User: The target is the thiosulfate sulfurtransferase GlpE from Mycobacteriales.

Target sequence: MSRIDRILDAARSRYRRLPADEVPEALRRGAVLVDIRPQAQRAREGEVPGALVIERNVLEWRCDPTSDARLPQAVDDDVEWVILCSEGYTSSLAAAVLLDLGLHRATDVIGGYHALQAAVLLAELEPLGRC

Starting antibody Fv, with the heavy chain (HC) and light chain (LC) each numbered sequentially: VH: EVQLVQSGAEVKKPGASVKVSCKASGYTITDYAIHWVRQAPGQGLEWIGYIYAKVDVTTYRRKFQGRVTMTADTSTSTVYMELSSLRSEDTAVYYCARADFKLAIFDYWGQGTLVTVSS VL: DVQVTQSPSSLSASVGDRVTITCRSSQSLQLSSGRNRLSWYLHKPGKAPQLLIYEASNRASGVPDRFSGSGSGTDFTLTISSLQPEDFATYYCQQARYGTFTFGQGTKVEIK

Modelled complex:
Amino acid sequence: MSRIDRILDAARSRYRRLPADEVPEALRRGAVLVDIRPQAQRAREGEVPGALVIERNVLEWRCDPTSDARLPQAVDDDVEWVILCSEGYTSSLAAAVLLDLGLHRATDVIGGYHALQAAVLLAELEPLGRC
Amino acid sequence: EVQLVQSGAEVKKPGASVKVSCKASGYTITDYAIHWVRQAPGQGLEWIGYIYAKVDVTTYRRKFQGRVTMTADTSTSTVYMELSSLRSEDTAVYYCARADFKLAIFDYWGQGTLVTVSS
Amino acid sequence: DVQVTQSPSSLSASVGDRVTITCRSSQSLQLSSGRNRLSWYLHKPGKAPQLLIYEASNRASGVPDRFSGSGSGTDFTLTISSLQPEDFATYYCQQARYGTFTFGQGTKVEIK
């Protein structure tokens, strides 16, 4: 087992990850779906309708309700942040860092973009993410 | 020349397990989800679930949750479906099918595997 | 769970007849784009299912013009304008919305 695999396992032990088929209901209850993929990856793979794009390198500052760089969605510590990457690896690390910030409802999508694609859910998400 | 070739017919007793294989050729199995669909004698088609080997994700229809396990071996381009605690109602032809996720359809199918559960 | 129900369960028809099969879904299959997550398959004994129609109304490659699909939301129709000898089979609608991929119970089209 690699060191990064141990860190990943530890991160994932701190919260419940979301299966792709639970993402639509999360959006209905007011969760914010966040696509952390860089622009080149989104261009190659496809956009996620209904997702807020926050690339990984700035994520913490955008989501921290005490940061000067926060987004309007970062209203308090009770926001349910649902983090999405391509395959569901770096999103788990990102979710764990958001937990460290006190964002106790942070989670990620098992299998990322590709899991949503396999469930044929991408086109269903846009109406659910509109606020 | 996409092909899905399944393992041969099986006869099982109630309470046993069966593992059906689906070997893919003509494409890379990590590029598409593989679904399993069955048809019991005199019945319609019944969707069981799928595996997407790219990210090792499975989804099972609720009625099969807890009895079905799908796995993939990317080195042999083979997907497996294992159904446990077999009952006579599980007698069926089992198909694997490749999903096109853009159109949400099954574009290629295996030839089917007859599983017979009898005492 | 999304349920799709076909009507009729079976029918008898002659070569040249116009055949209509309906599929009703318990929930809307129409996406916000207007696309419908409903497909039609043909299934003959001893063969794998064959795609006929995708997204309610588009014929799959190689499918003859006599097959057409229509409808949206919860109500869908497959029409065979002039039944041919090779069209005697069982037909299934299949929904692919909400993360599940369920089939209708099937409509068997038999020679009269």
């Amino acid at each position: 087992m690699s060191r990064i695999d141990r860190i990943l396992d530890a991160a994932r032990s701190r919260y419940r990850r979301l299966p792709a088929d639970e993402v639509p209901e999360a959006l209905r209850r007011g969760a914010v779906l966040v696509d952390i993929r860089p622009q080149a990856q989104r261009a190659r793979e496809g956009e996620v309708p209904g997702a807020l794009v926050i690339e990984r390198n700035v994520l913490e500052w955008r989501c921290d309700p005490t940061s000067d760089a926060r987004l309007p969605q970062a209203v308090d510590d009770d926001v349910e942040w649902v983090i999405l990457c391509s395959e569901g690896y770096t999103s788990s690390l990102a979710a764990a860092v958001l937990l460290d910030l006190g964002l106790h409802r942070a989670t990620d999508v098992i299998g990322g973009y590709h899991a949503l694609q396999a469930a044929v859910l991408l086109a269903e998400l846009e109406p659910l993410g509109r606020c | 020349e996409v092909q899905l070739v399944q393992s041969g017919a099986e006869v099982k007793k109630p309470g046993a397990s069966v593992k059906v294989s689906c070997k893919a050729s003509g494409y890379t199995i990590t590029d598409y989800a593989i679904h399993w669909v069955r048809q019991a004698p005199g019945q319609g088609l019944e969707w069981i679930g799928y595996i997407y080997a790219k990210v090792d994700v499975t989804t099972y229809r609720r009625k099969f949750q807890g009895r079905v396990t799908m796995t993939a071996d990317t080195s042999t381009s083979t997907v497996y479906m294992e159904l446990s605690s077999l009952r006579s109602e599980d007698t069926a032809v089992y198909y694997c099918a490749r999903a096109d996720f853009k159109l949400a359809i099954f574009d290629y199918w295996g030839q089917g595997t007859l599983v017979t559960v009898s005492s | 769970d999304v349920q799709v129900t076909q009507s009729p369960s079976s029918l008898s028809a002659s070569v040249g007849d116009r055949v209509t099969i309906t599929c009703r879904s318990s929930q809307s299959l129409q996406l916000s784009s207007g696309r419908n997550r409903l497909s039609w398959y043909l299934h003959k004994p001893g063969k794998a299912p064959q795609l006929l129609i995708y997204e309610a109304s588009n014929r799959a490659s190689g499918v003859p013009d006599r097959f057409s699909g229509s409808g949206s939301g919860t109500d869908f129709t497959l029409t065979i304008s002039s039944l041919q000898p090779e069209d005697f089979a069982t037909y299934y609608c299949q929904q692919a919305r909400y993360g599940t991929f369920t089939f209708g119970q099937g409509t068997k089209v038999e020679i009269k």

Model: The structures and binding effects described here all come from computation rather than measurement.

User: What does HC F101Y do?

Model: HC F101, in CDR-H3, rests against target Q117. With tyrosine there, predicted binding is essentially unchanged. The new residue keeps that contact and adds a hydrogen bond to Q117, but HC Y50 loses its contact with target A118, and HC V55 with target H114. Gains and losses may cancel. The starting design remains the parent sequence.

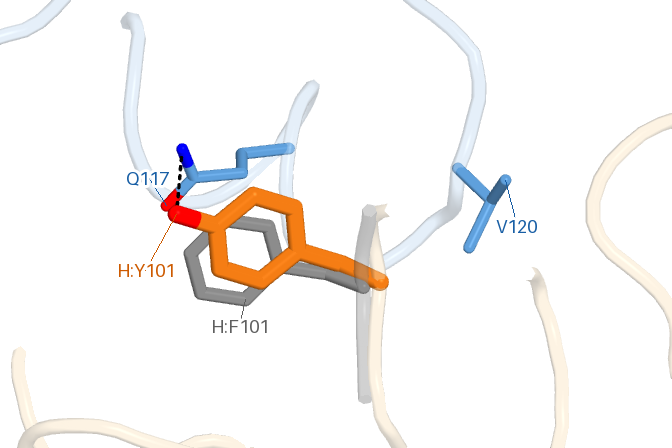
HC F101Y is shown near target Q117 and V120, with the old side chain gray, the new one orange and the target residues blue. The close-ups each come from a single predicted structure, whose polar contacts are dashed; the description keeps to bonds found in a majority of the models.

User: What about HC Y50R?

Model: HC Y50, in CDR-H2, lies against target A118. The modelled interaction gets much weaker, and the replacement is dropped. This variant has no reliable bound structure, so its contacts are unknown. A flexible, charged arginine is plausibly a poor substitute for an aromatic ring over a small nonpolar residue.

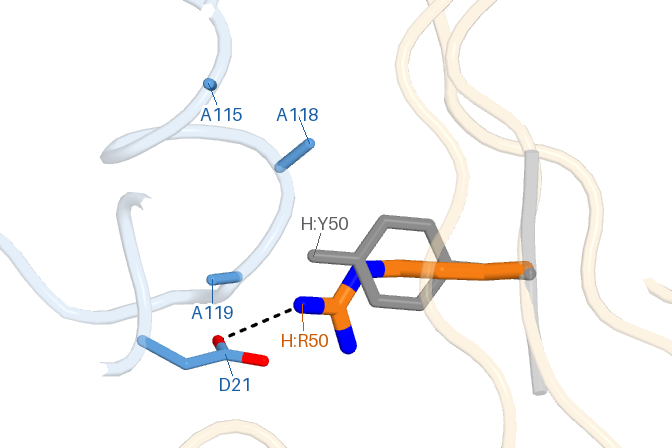
HC Y50R is shown with target D21, A115, A118 and A119.

User: How does HC Y52L fare?

Model: HC Y52, also in CDR-H2, contacts target H114 and A118. Predicted binding is improved, and this variant becomes the parent sequence. Leucine touches the same residues, while HC V55 loses its contact with target H114. The contacts alone don't explain the gain, though a smaller aliphatic side chain may fit this helical surface more comfortably.

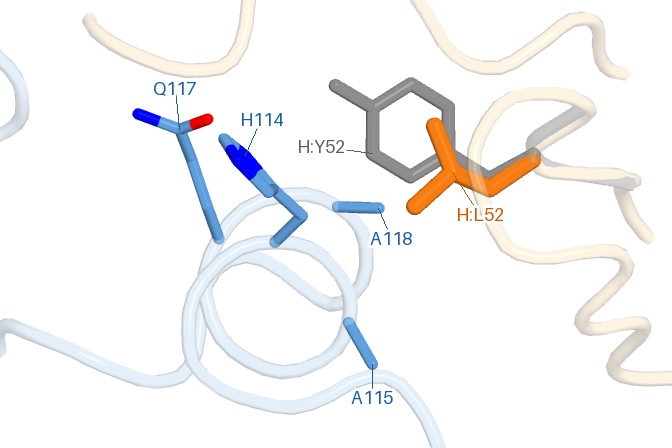
HC Y52L appears beside target H114, A115, Q117 and A118.

User: What happens with HC V55K/F101S?

Model: HC V55, in CDR-H2, meets the target loop residues E87 and G111, and HC F101 meets target Q117. By the model, this variant is far less likely to bind, so neither replacement stays. Its position on the target is uncertain. Lysine may be too long for the valine's space despite the nearby acid, and serine gives up aromatic packing, but the two effects can't be separated.

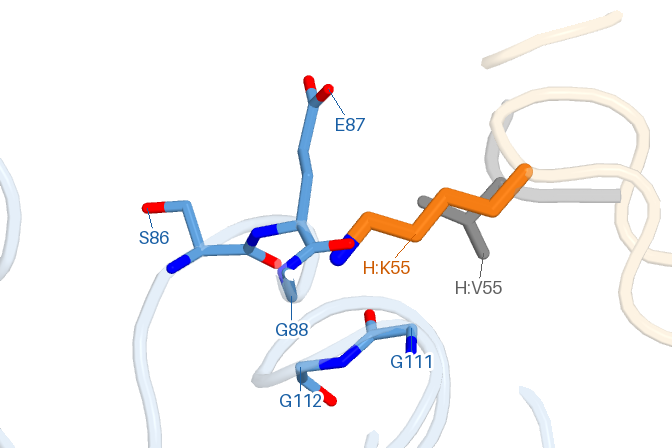
HC V55K, with the variant laid onto the earlier design's pose, is shown near target E87 and G111.

User: And LC F101W?

Model: LC F101, in CDR-L3, sits against target A119 and V120. Predicted binding is much weaker, and phenylalanine is retained. Tryptophan still reaches V120 but no longer A119, which suggests that the larger ring cannot settle onto this small hydrophobic patch in the same way.

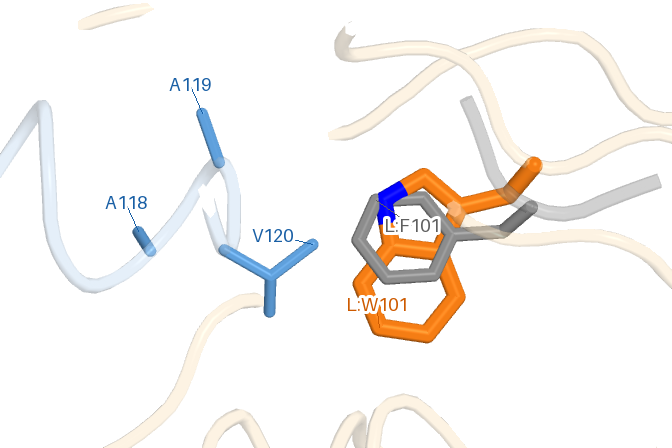
LC F101W is shown with target A118, A119 and V120.

User: What is the effect of HC I105R?

Model: HC I105, in CDR-H3, makes no consistent contact with the target. The replacement is computed to be strongly unfavorable and is discarded. Arginine doesn't engage the target either, and the backbone hydrogen bond from LC Y98 to target E124 disappears. The harm is probably indirect, with a charge in place of a hydrophobic residue perhaps shifting the binding loops.

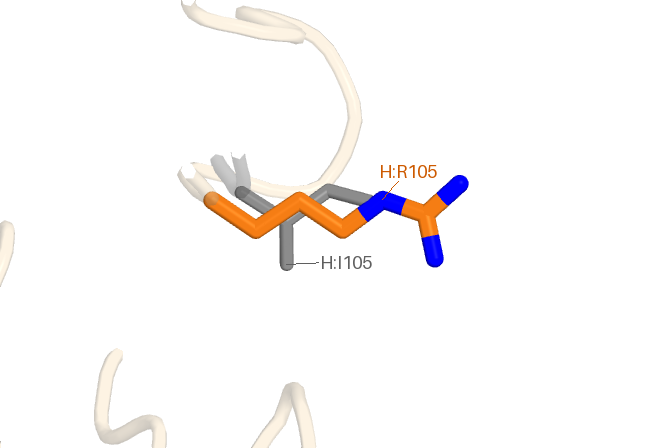
HC I105R is shown with no target residue close enough to draw.

User: What about HC Y50I/LC S32R?

Model: In the parent sequence, HC Y50 covers target A118 and A119, while LC S32, in CDR-L1, grazes target E126 and P127. Predicted binding is sharply reduced, so the parent sequence stands. No dependable bound arrangement emerges. Losing the tyrosine ring is a plausible cause, as with HC Y50R, but the LC arginine could also contribute.

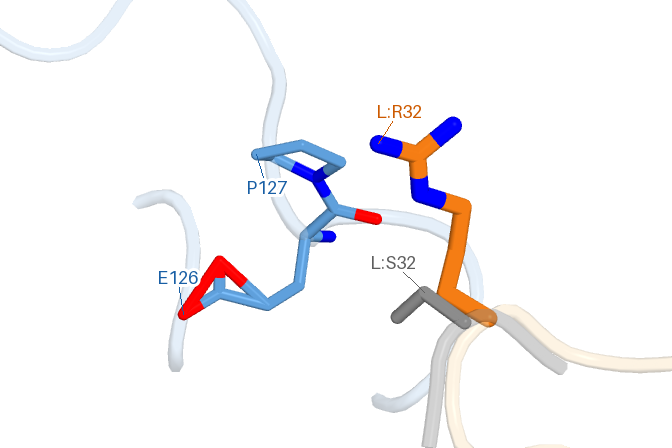
LC S32R appears near target E126 and P127.

User: How does HC K54D turn out?

Model: HC K54, in CDR-H2, leans on target H114. With aspartate, the modelled interaction gets far weaker, and lysine stays. The variant can't be placed on the target with confidence. One possible reason is that aspartate is too short to preserve the packing and also brings a negative charge near target E87.

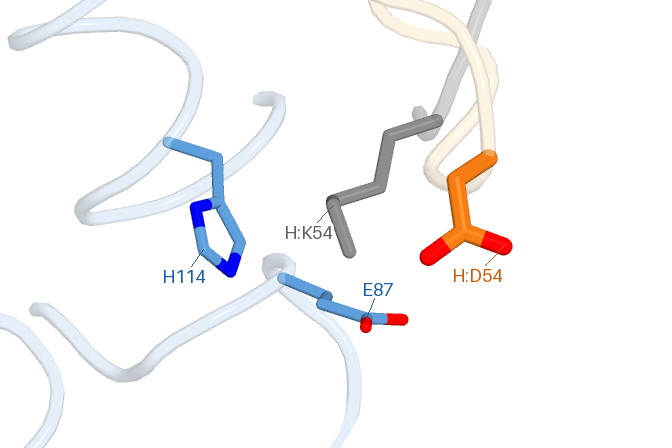
HC K54D is shown with target E87 and H114.

User: What does LC R97E do?

Model: LC R97, in CDR-L3, lies against target E124, with which it forms a salt bridge in the starting design. The charge reversal is computed to be highly unfavorable and is not kept. Glutamate still contacts E124, putting two negative charges close together, so repulsion is the likely cause.

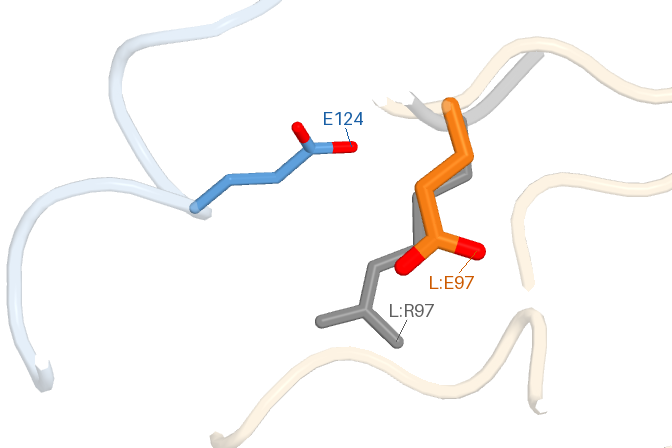
LC R97E is shown beside target E124.

User: And HC A99L?

Model: HC A99, in CDR-H3, has no persistent contact with the target. Predicted binding is stronger with leucine, which joins HC Y52L in the parent sequence. The longer side chain just brushes target A118 and V120. It may fill space beside this nonpolar patch or support its own loop, though such light contacts leave the reason uncertain.

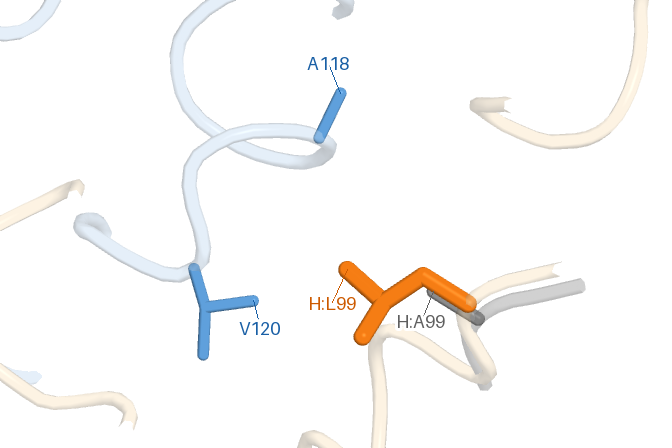
HC A99L appears with target A118 and V120.

User: What happens with HC K54H?

Model: The lysine at HC 54 still rests on target H114. This variant is less likely to bind, by the model, and is set aside. Histidine keeps the H114 contact and adds both packing and a hydrogen bond with target E87, so the contacts don't account for the loss. Both histidine and aspartate give up lysine's dependable positive charge, which may matter near E87, and the outright reversal costs more.

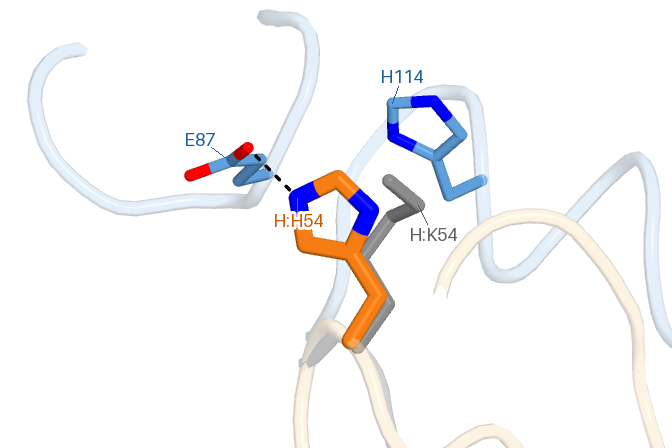
HC K54H is shown near target E87 and H114.

User: How about LC Y98V?

Model: LC Y98, in CDR-L3, only skims target L121 and E124 in the current parent sequence. Predicted binding is reduced, so tyrosine stays. Valine makes the same faint contacts, leaving no direct explanation. Its branching close to the backbone might alter the shape of the loop that also carries LC R97.

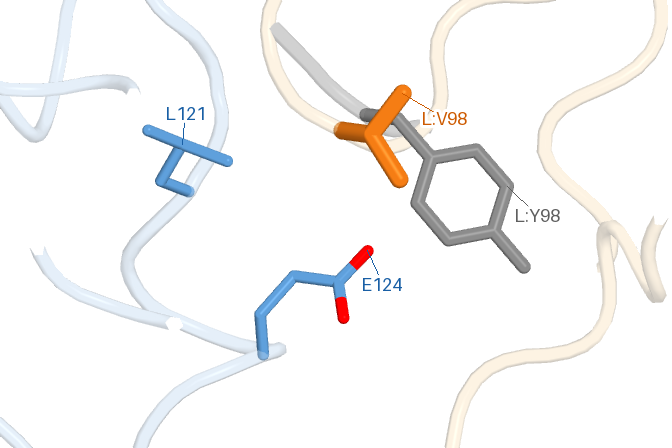
LC Y98V is shown with target L121 and E124.

User: What does LC S32K change?

Model: LC S32 now lightly touches target A123 and P127. Predicted binding stays about the same, and the parent sequence keeps serine. Lysine makes fuller contact with P127, apparently to little benefit. Since a long, positive side chain is tolerated here, HC Y50I looks the likelier problem in HC Y50I/LC S32R, although lysine and arginine need not behave alike.

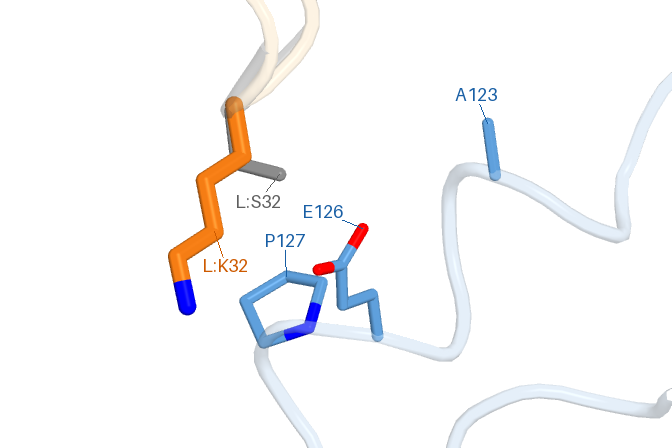
LC S32K appears near target A123, E126 and P127.

User: What about HC A33P/K102T?

Model: HC A33, in CDR-H1, makes marginal contact with target A118, and HC K102, in CDR-H3, has no stable partner on the target. The modelled interaction gets stronger, and both replacements enter the parent sequence. Proline sits against A118, while threonine makes no lasting target contact. Proline's ring may add nonpolar packing and stiffen its loop, but neither replacement appears alone, so the gain belongs to the pair.

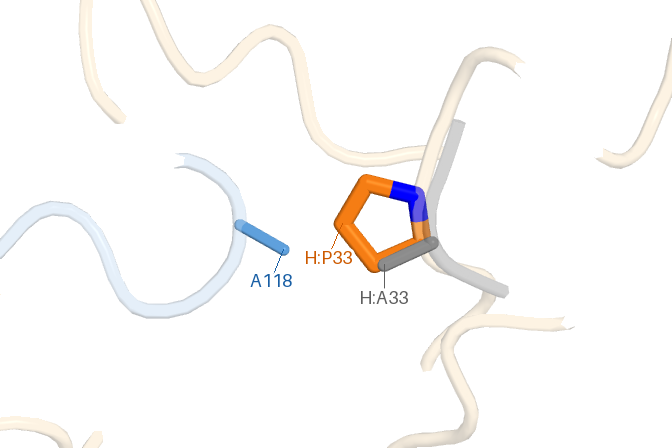
HC A33P is shown beside target A118.

User: Which design is best overall?

Model: It carries HC A33P/Y52L/A99L/K102T, with the LC unchanged. Its predicted binding is much stronger than that of the starting design, and its interface is modelled with confidence.

Final sequence: VH: EVQLVQSGAEVKKPGASVKVSCKASGYTITDYPIHWVRQAPGQGLEWIGYILAKVDVTTYRRKFQGRVTMTADTSTSTVYMELSSLRSEDTAVYYCARLDFTLAIFDYWGQGTLVTVSS VL: DVQVTQSPSSLSASVGDRVTITCRSSQSLQLSSGRNRLSWYLHKPGKAPQLLIYEASNRASGVPDRFSGSGSGTDFTLTISSLQPEDFATYYCQQARYGTFTFGQGTKVEIK

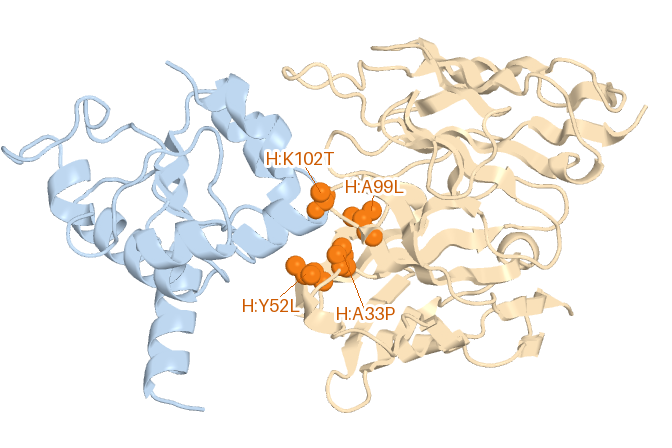
The whole final complex is shown with the target pale blue, the binder pale orange and the side chains that differ from the start as orange spheres.

User: What does this target want from a binder?

Model: The predictions favor well-fitted, largely nonpolar packing along target H114 to V120. Around A118, that means leucine at HC 52 and HC 99, and proline at HC 33 as paired with HC T102. Aromatic rings cover the same stretch, with HC Y50 on target A119, HC F101 on Q117 and A118, and LC F101 on A119 and V120. Smaller side chains complete the surface: HC A104 meets target V120, HC V55 meets E87 and G111, and HC V57 meets I110.

The predictions also favor positive side chains near two target acids. HC K54 rests on target H114 near E87, and LC R97 forms a salt bridge with target E124. That glutamate also contacts LC L31 and has a backbone hydrogen bond with LC Y98, where tyrosine is preferred to valine.

By the model, the things to avoid are acids at HC 54 or LC 97, histidine at HC 54, loss of the ring at HC 50, tryptophan at LC 101, arginine at HC 105, and the HC V55K/F101S pair. Extra contacts alone are a poor guide, since HC F101Y, HC K54H and LC S32K each add some without improving predicted binding.